Researcher: The target is YxaF, an HTH-type transcriptional regulator from Bacillus subtilis: MTSRGDSREKILHTASRLFQLQGYHATGLNQIVKESGAPKGSLYHFFPNGKEELAIEAVTYTGKIVEHLIQQSMDESSDPVEAIQLFIKKTASQFDNTESIKGIPVGLLASETALISEPLRTVCMKVFKSWEAVFARKLMENGFAEEEANQLGTLINSMIEGGIMLSLTNKDKTPLLLIAEQIPVLVRKKG

The starting design is an 86-residue minibinder: MDDYLEKILLAAIENPNDREALRKFAERMKYFLSEQETEEAFKEIVEDILEFLVSEGKKEGIEFTDEQKELLYEIMREIWEEAKNQ

Folding the sequences together gives this model.
Amino acid sequence: MTSRGDSREKILHTASRLFQLQGYHATGLNQIVKESGAPKGSLYHFFPNGKEELAIEAVTYTGKIVEHLIQQSMDESSDPVEAIQLFIKKTASQFDNTESIKGIPVGLLASETALISEPLRTVCMKVFKSWEAVFARKLMENGFAEEEANQLGTLINSMIEGGIMLSLTNKDKTPLLLIAEQIPVLVRKKG
Amino acid sequence: MDDYLEKILLAAIENPNDREALRKFAERMKYFLSEQETEEAFKEIVEDILEFLVSEGKKEGIEFTDEQKELLYEIMREIWEEAKNQ
Repeated sequence: MTSRGDSREKILHTASRLFQLQGYHATGLNQIVKESGAPKGSLYHFFPNGKEELAIEAVTYTGKIVEHLIQQSMDESSDPVEAIQLFIKKTASQFDNTESIKGIPVGLLASETALISEPLRTVCMKVFKSWEAVFARKLMENGFAEEEANQLGTLINSMIEGGIMLSLTNKDKTPLLLIAEQIPVLVRKKG
Repeated sequence: MDDYLEKILLAAIENPNDREALRKFAERMKYFLSEQETEEAFKEIVEDILEFLVSEGKKEGIEFTDEQKELLYEIMREIWEEAKNQ
């Protein structure tokens, strides 16, 4: 294990965390370096094109973590309703105490940057699509047609992103729990 | 990609008198160097970069001389001046 790899990871992981909590514009490179514990010169070496370059990698990093967490929940039940509810409830659990709150994984940065940075818009779009695809794939494996599964994947992602925002502003997980309660109605096949 | 970054860094550390190796290292930071509008801001970012390189050199058992640090400073100034003329 090399200390150079540690510094790069410290910077990347710190940027990911701060972007989730504070967004893109409120998070400065000086804060990222200070909180990472990495030397300031290492930021110039590892992310030489600046804040936008670092943010693209941070969004990709966060996106993969969330994608993996969605997949884990999908794998825990053969029933897509139960699996989707499990993910929503795990997401909601961050509001059980102040120290658990992680903010908004990608949505805050995406909202800030989509109209002003094509590279950041594109990476955020790809990340959201990757999350929606995990939900859609679970639904298709359980009898949903591709078009309907894709539409439901987008709807589920939209509801979760909104639920996180409302839960943050309410300081309360109830919006996410309400979404979980509606999954059986939303995902129900009409017979 | 990590191998490429490591290779450039190690080349500068292991060849501290080689202007081409040092220039390749410094050129990677052209974005940050070119953003500096004042002599004071330029000198501050240069000091941060030198501290990083010295620290990494220590891990490889290499101590930089003042002459070697001055050479890298000159190269970073060349990059900074070239950016101002474009």

Where do they meet?

Modeller: Binder helices 1 and 3 surround target R4, while helices 2 and 3 cover much of the target stretch from K40 to G50, including Y44 and H45. All structures and outcomes here are computed predictions, not measurements, and real binding may differ.

Researcher: What does L9D+D48T+K59S do?

Modeller: It scores far below the starting design, which remains the parent, the best design so far. In the parent, L9 rests against target R4, D48 against target K40 and Y44, and K59 hydrogen-bonds to target S3. The variant has no reliable placement, so the contacts cannot identify which substitution hurts.

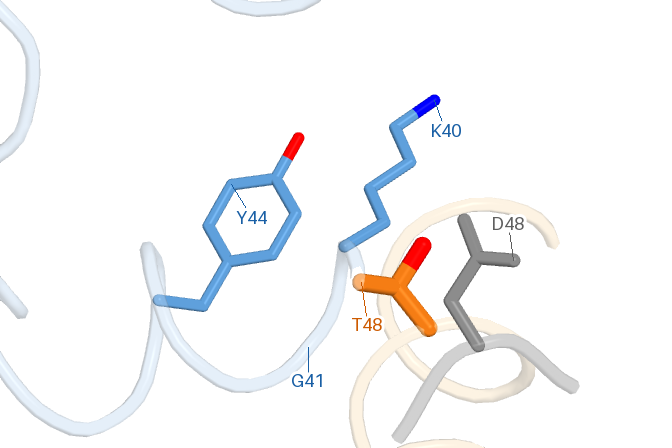
D48T near target K40, G41 and Y44, with the old side chain gray, the new one orange and target residues blue. These views use one predicted model apiece and draw its polar contacts as dashes; the text counts only contacts that most of the models share.

Researcher: And R28N+F52Y?

Modeller: This comes out ahead in the prediction and becomes the parent. On helix 2, the shorter N28 keeps arginine's hydrogen bond to the target H45 backbone and adds contact with target P48. On helix 3, Y52 covers target G41, S42 and H45, as phenylalanine does. Binder L5 and F25 also gain contact with H45. A closer fit there may explain the gain, though neither substitution is isolated.

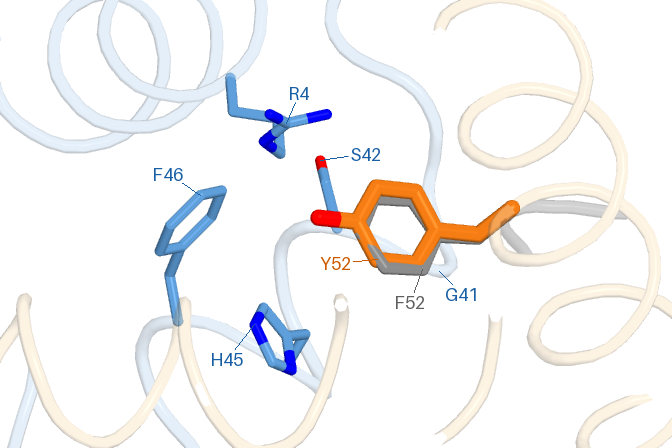
F52Y beside target G41, S42 and H45.

Researcher: What about D2S+M29H+F32Y?

Modeller: The modelled interaction gets stronger, and all three carry forward. On helix 2, Y32 hydrogen-bonds to the target F47 backbone, presumably through its added hydroxyl. That may outweigh the losses: binder H29 touches target Y44 but no longer H45, and S2 gives up aspartate's salt bridge to target R8. Their separate contributions are unknown.

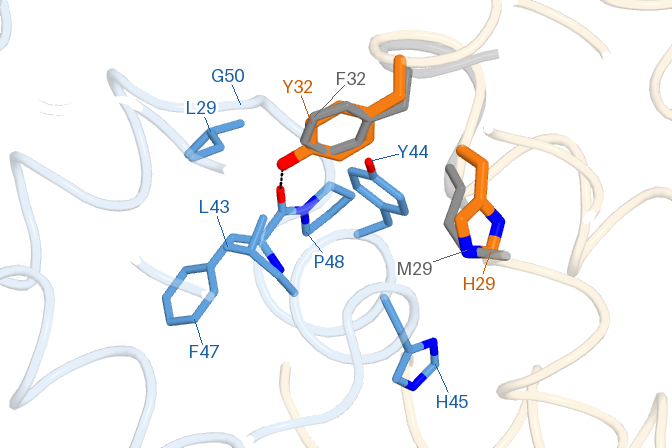
F32Y and M29H with target Y44, H45, F47 and P48.

Researcher: How does E6D+N28W+Y52W fare?

Modeller: It scores below the parent. The tryptophans largely preserve their positions' contacts, but the shorter D6 on helix 1 loses the salt bridge to target R4. Binder L5 also loses its backbone hydrogen bond to target H45. Insufficient reach, added bulk or both could be responsible.

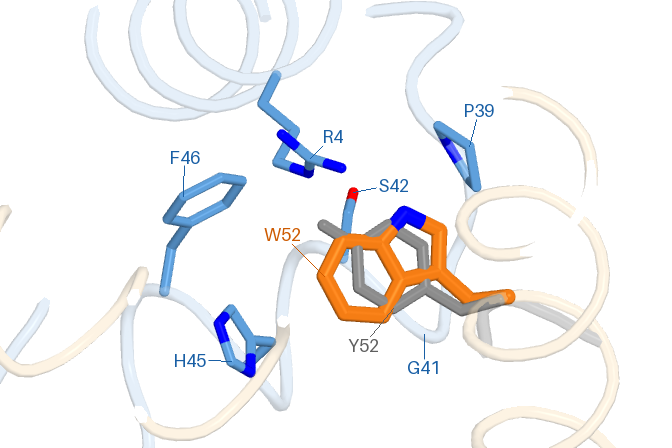
Y52W beside target P39, G41, S42 and H45.

Researcher: What happens with Y32I+D48E+Y52K?

Modeller: It comes out far behind in the prediction, with no dependable bound arrangement. It removes the binder rings lying against target Y44 and H45 and lengthens the acid paired with target K40. Losing those broad aromatic surfaces is a plausible cause.

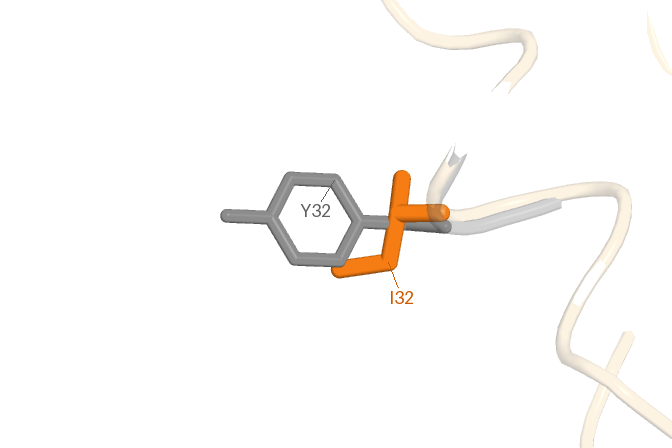
Y32I, with the old binder laid onto the new pose and no target residue close enough to draw.

Researcher: And L10Q+I45L?

Modeller: This variant scores above the parent and replaces it. On helix 1, leucine only grazes target R4, whereas Q10 hydrogen-bonds to it; an amide oxygen suits arginine's donor groups. On helix 3, L45 keeps isoleucine's contact with target Y44, and binder D48 regains contact with that ring. Either the new bond or adjusted packing could help.

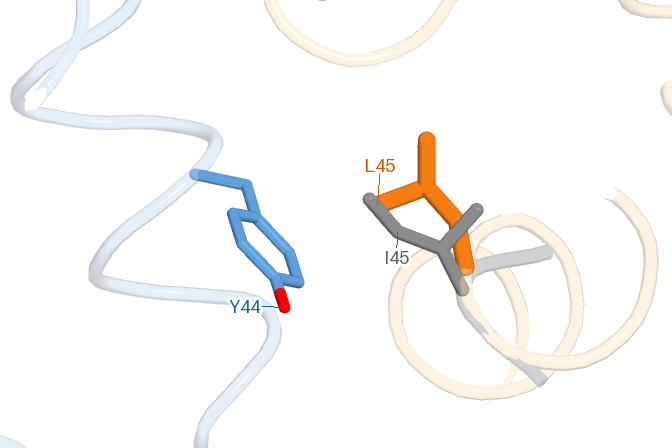
I45L next to target Y44.

Researcher: What does N28K+H29L give?

Modeller: The modelled interaction gets much weaker. The parent's N28 hydrogen-bonds to both backbone and side chain of target H45, and its H29 leans on target Y44. A long, charged lysine may fit poorly where the compact amide sits, but the variant's placement is too uncertain to tell.

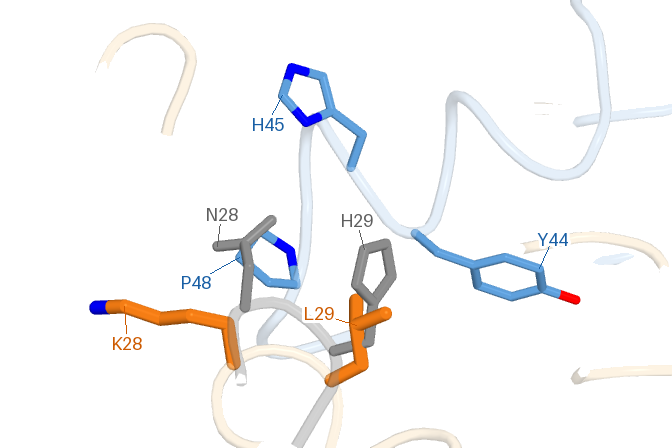
N28K and H29L near target Y44, H45 and P48.

Researcher: How about E6L+Y52I?

Modeller: It scores far below the parent, and no convincing complex emerges. Leucine cannot reproduce glutamate's salt bridge with target R4, and branched isoleucine lacks the flat ring that spans target P39, G41, S42 and H45. Both losses may matter.

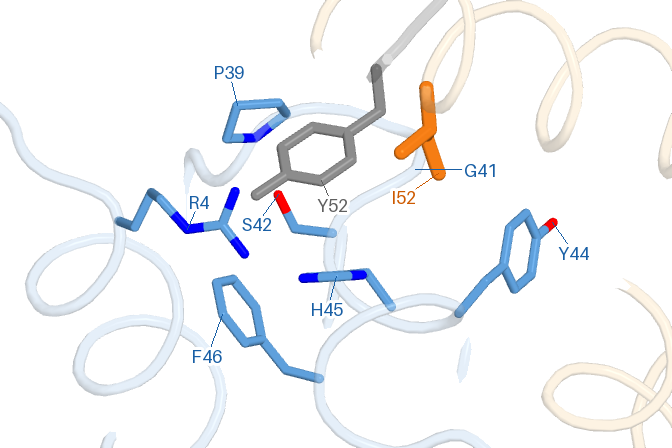
Y52I among target P39, G41, S42 and H45.

Researcher: And D18N+N28K+H29Y?

Modeller: This comes out far behind in the prediction. Binder position 18, in a loop, has no stable target contact either way. K28 keeps the hydrogen bond to the target H45 backbone but loses the side-chain bond and contact with target P48. Binder Y29 gains a bond to H45, yet binder L5 loses its hold on target H45, F46 and P48. The larger residues may displace helix 1.

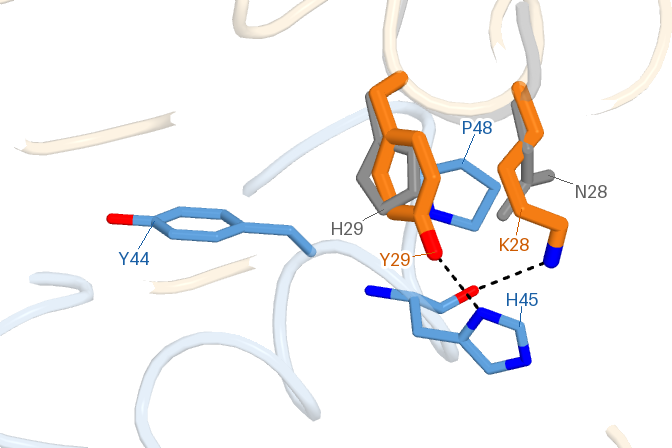
N28K and H29Y beside target Y44, H45 and P48.

Researcher: What comes of Q10W+F25T+H29S?

Modeller: The modelled interaction becomes far weaker. The substitutions remove the amide bonded to target R4 and shrink the helix 2 side chains touching target H45 and Y44. Without a trustworthy pose, the cause stays unresolved.

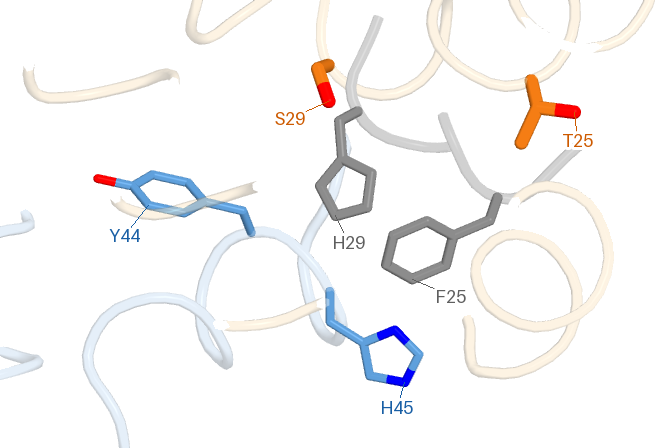
H29S and F25T with target Y44 and H45.

Researcher: How does L5S+Y31N compare?

Modeller: It scores far below the parent. Binder S5 retains the backbone hydrogen bond to target H45 but loses target P48, while N31 trades ring packing against target N49 and G50 for a hydrogen bond to N49. Binder E6 also loses its salt bridge to target R4. Small polar groups seem a poor exchange for this packing surface.

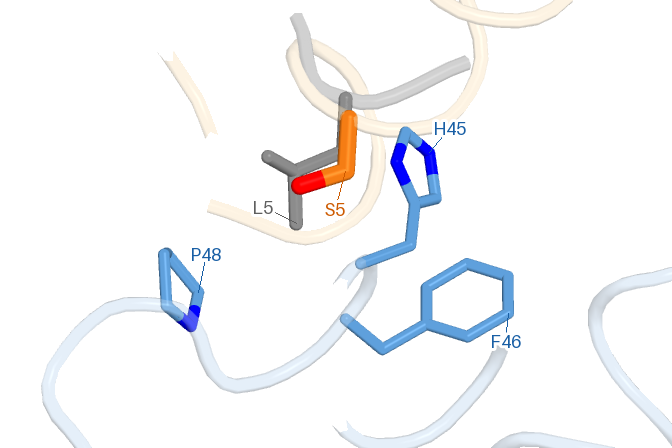
L5S near target H45, F46 and P48.

Researcher: And Y31N+Y52N+E60D?

Modeller: The variant comes out behind in the prediction. Binder N31 hydrogen-bonds to target P48 and N49, and D60 preserves the salt bridge to target R4. However, the smaller N52 no longer reaches target P39 or H45, and binder E6 loses its bridge to R4. The added hydrogen bonds apparently do not compensate.

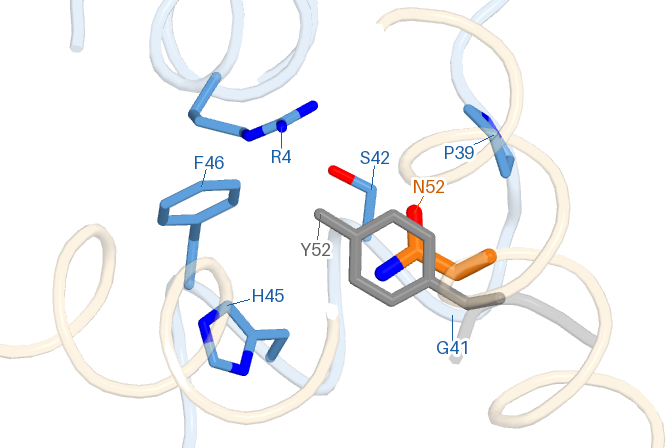
Y52N with target P39, G41, S42 and H45.

Researcher: What about I8T+L9Y+Y52V?

Modeller: The modelled interaction gets weaker. Binder Y9 keeps leucine's contacts with target R4 and H45, but T8 and V52 both lose H45, and binder L5 loses its backbone bond to it. This suggests that leaving that histidine less enclosed is costly.

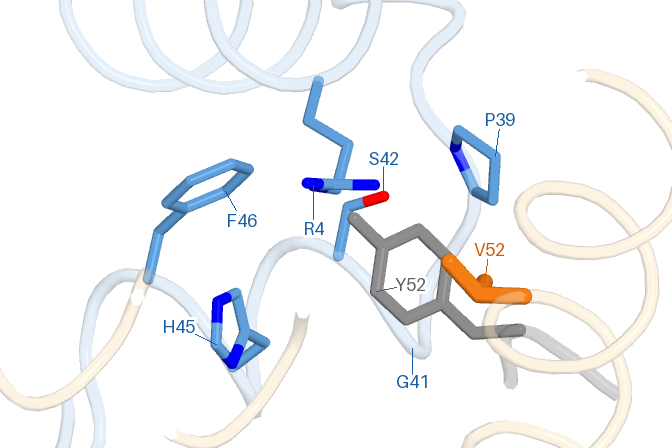
Y52V beside target P39, G41, S42 and H45.

Researcher: What does N28K+H29Y do by itself?

Modeller: It scores far below the parent. Again binder K28 and Y29 engage target H45 while binder L5 loses target H45, F46 and P48. D18N is therefore unnecessary for the drop. Every variant containing N28K fares badly, but each also changes binder position 29, so lysine alone cannot be blamed.

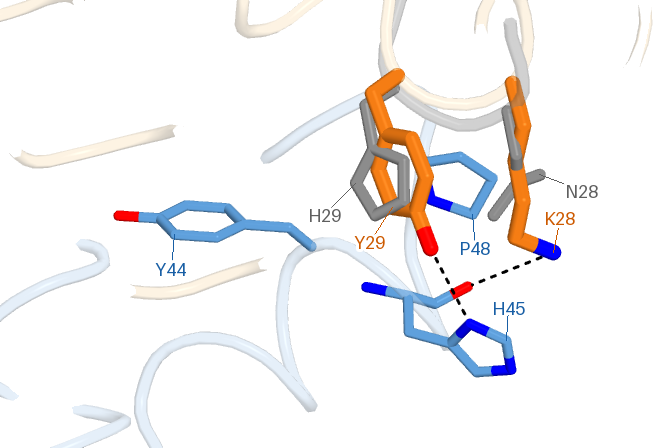
N28K and H29Y with target Y44, H45 and P48.

Researcher: And H29S+E56V?

Modeller: It scores about level with the parent, which is kept. Binder S29 only brushes target Y44, and V56 on helix 3 still touches target R4 but without a salt bridge. Binder E6 and E60 may supply enough negative charge. Unless the two effects cancel, H29S is tolerated, pointing toward Q10W or F25T in the earlier variant containing it.

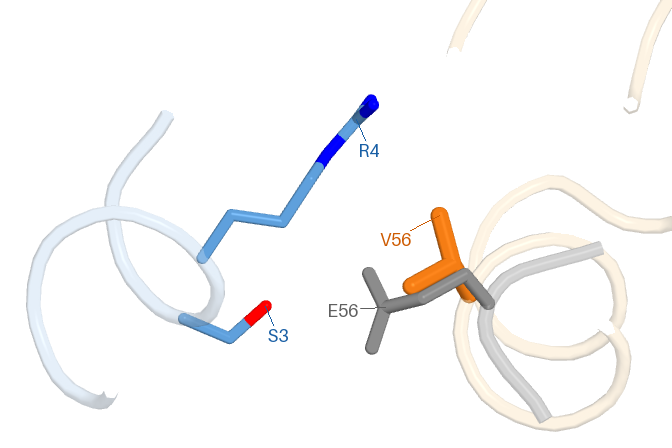
E56V near target S3 and R4.

Researcher: Which design is best overall?

Modeller: The one carrying D2S+L10Q+R28N+M29H+F32Y+I45L+F52Y, which scores far above the start, with moderate confidence in its predicted interface: MSDYLEKILQAAIENPNDREALRKFAENHKYYLSEQETEEAFKELVEDILEYLVSEGKKEGIEFTDEQKELLYEIMREIWEEAKNQ

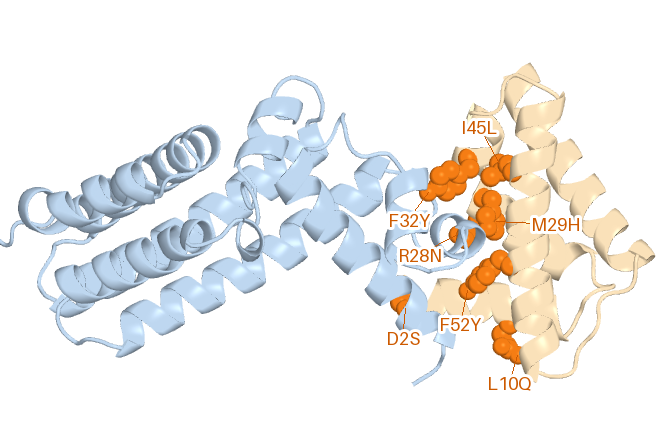
The final complex, with the target pale blue, the binder pale orange and side chains that differ from the start as orange spheres.

Researcher: What does this target want from a binder?

Modeller: The substitutions come in groups, so individual preferences are inferences. Around target R4, the predictions favor acids and a hydrogen-bond acceptor: binder E6, E60 and Q10, with the charge at 56 apparently dispensable. Around target H45, they favor a hydrophobic enclosure from binder L5, I8, L9 and F25, a compact amide at 28 and tyrosine at 52. Target Y44 takes packing from binder Y32, L45 and I49. Binder Y32 also bonds to the target loop's backbone, Y31 lies against that loop, and D48 pairs with target K40.

The predictions disfavor shortening or removing the acid at binder position 6, replacing Y52 with nonaromatic residues or tryptophan, introducing small polar residues at 5 and 31 together, and combining lysine at 28 with leucine or tyrosine at 29. A new hydrogen bond looks useful only when the surrounding packing largely survives.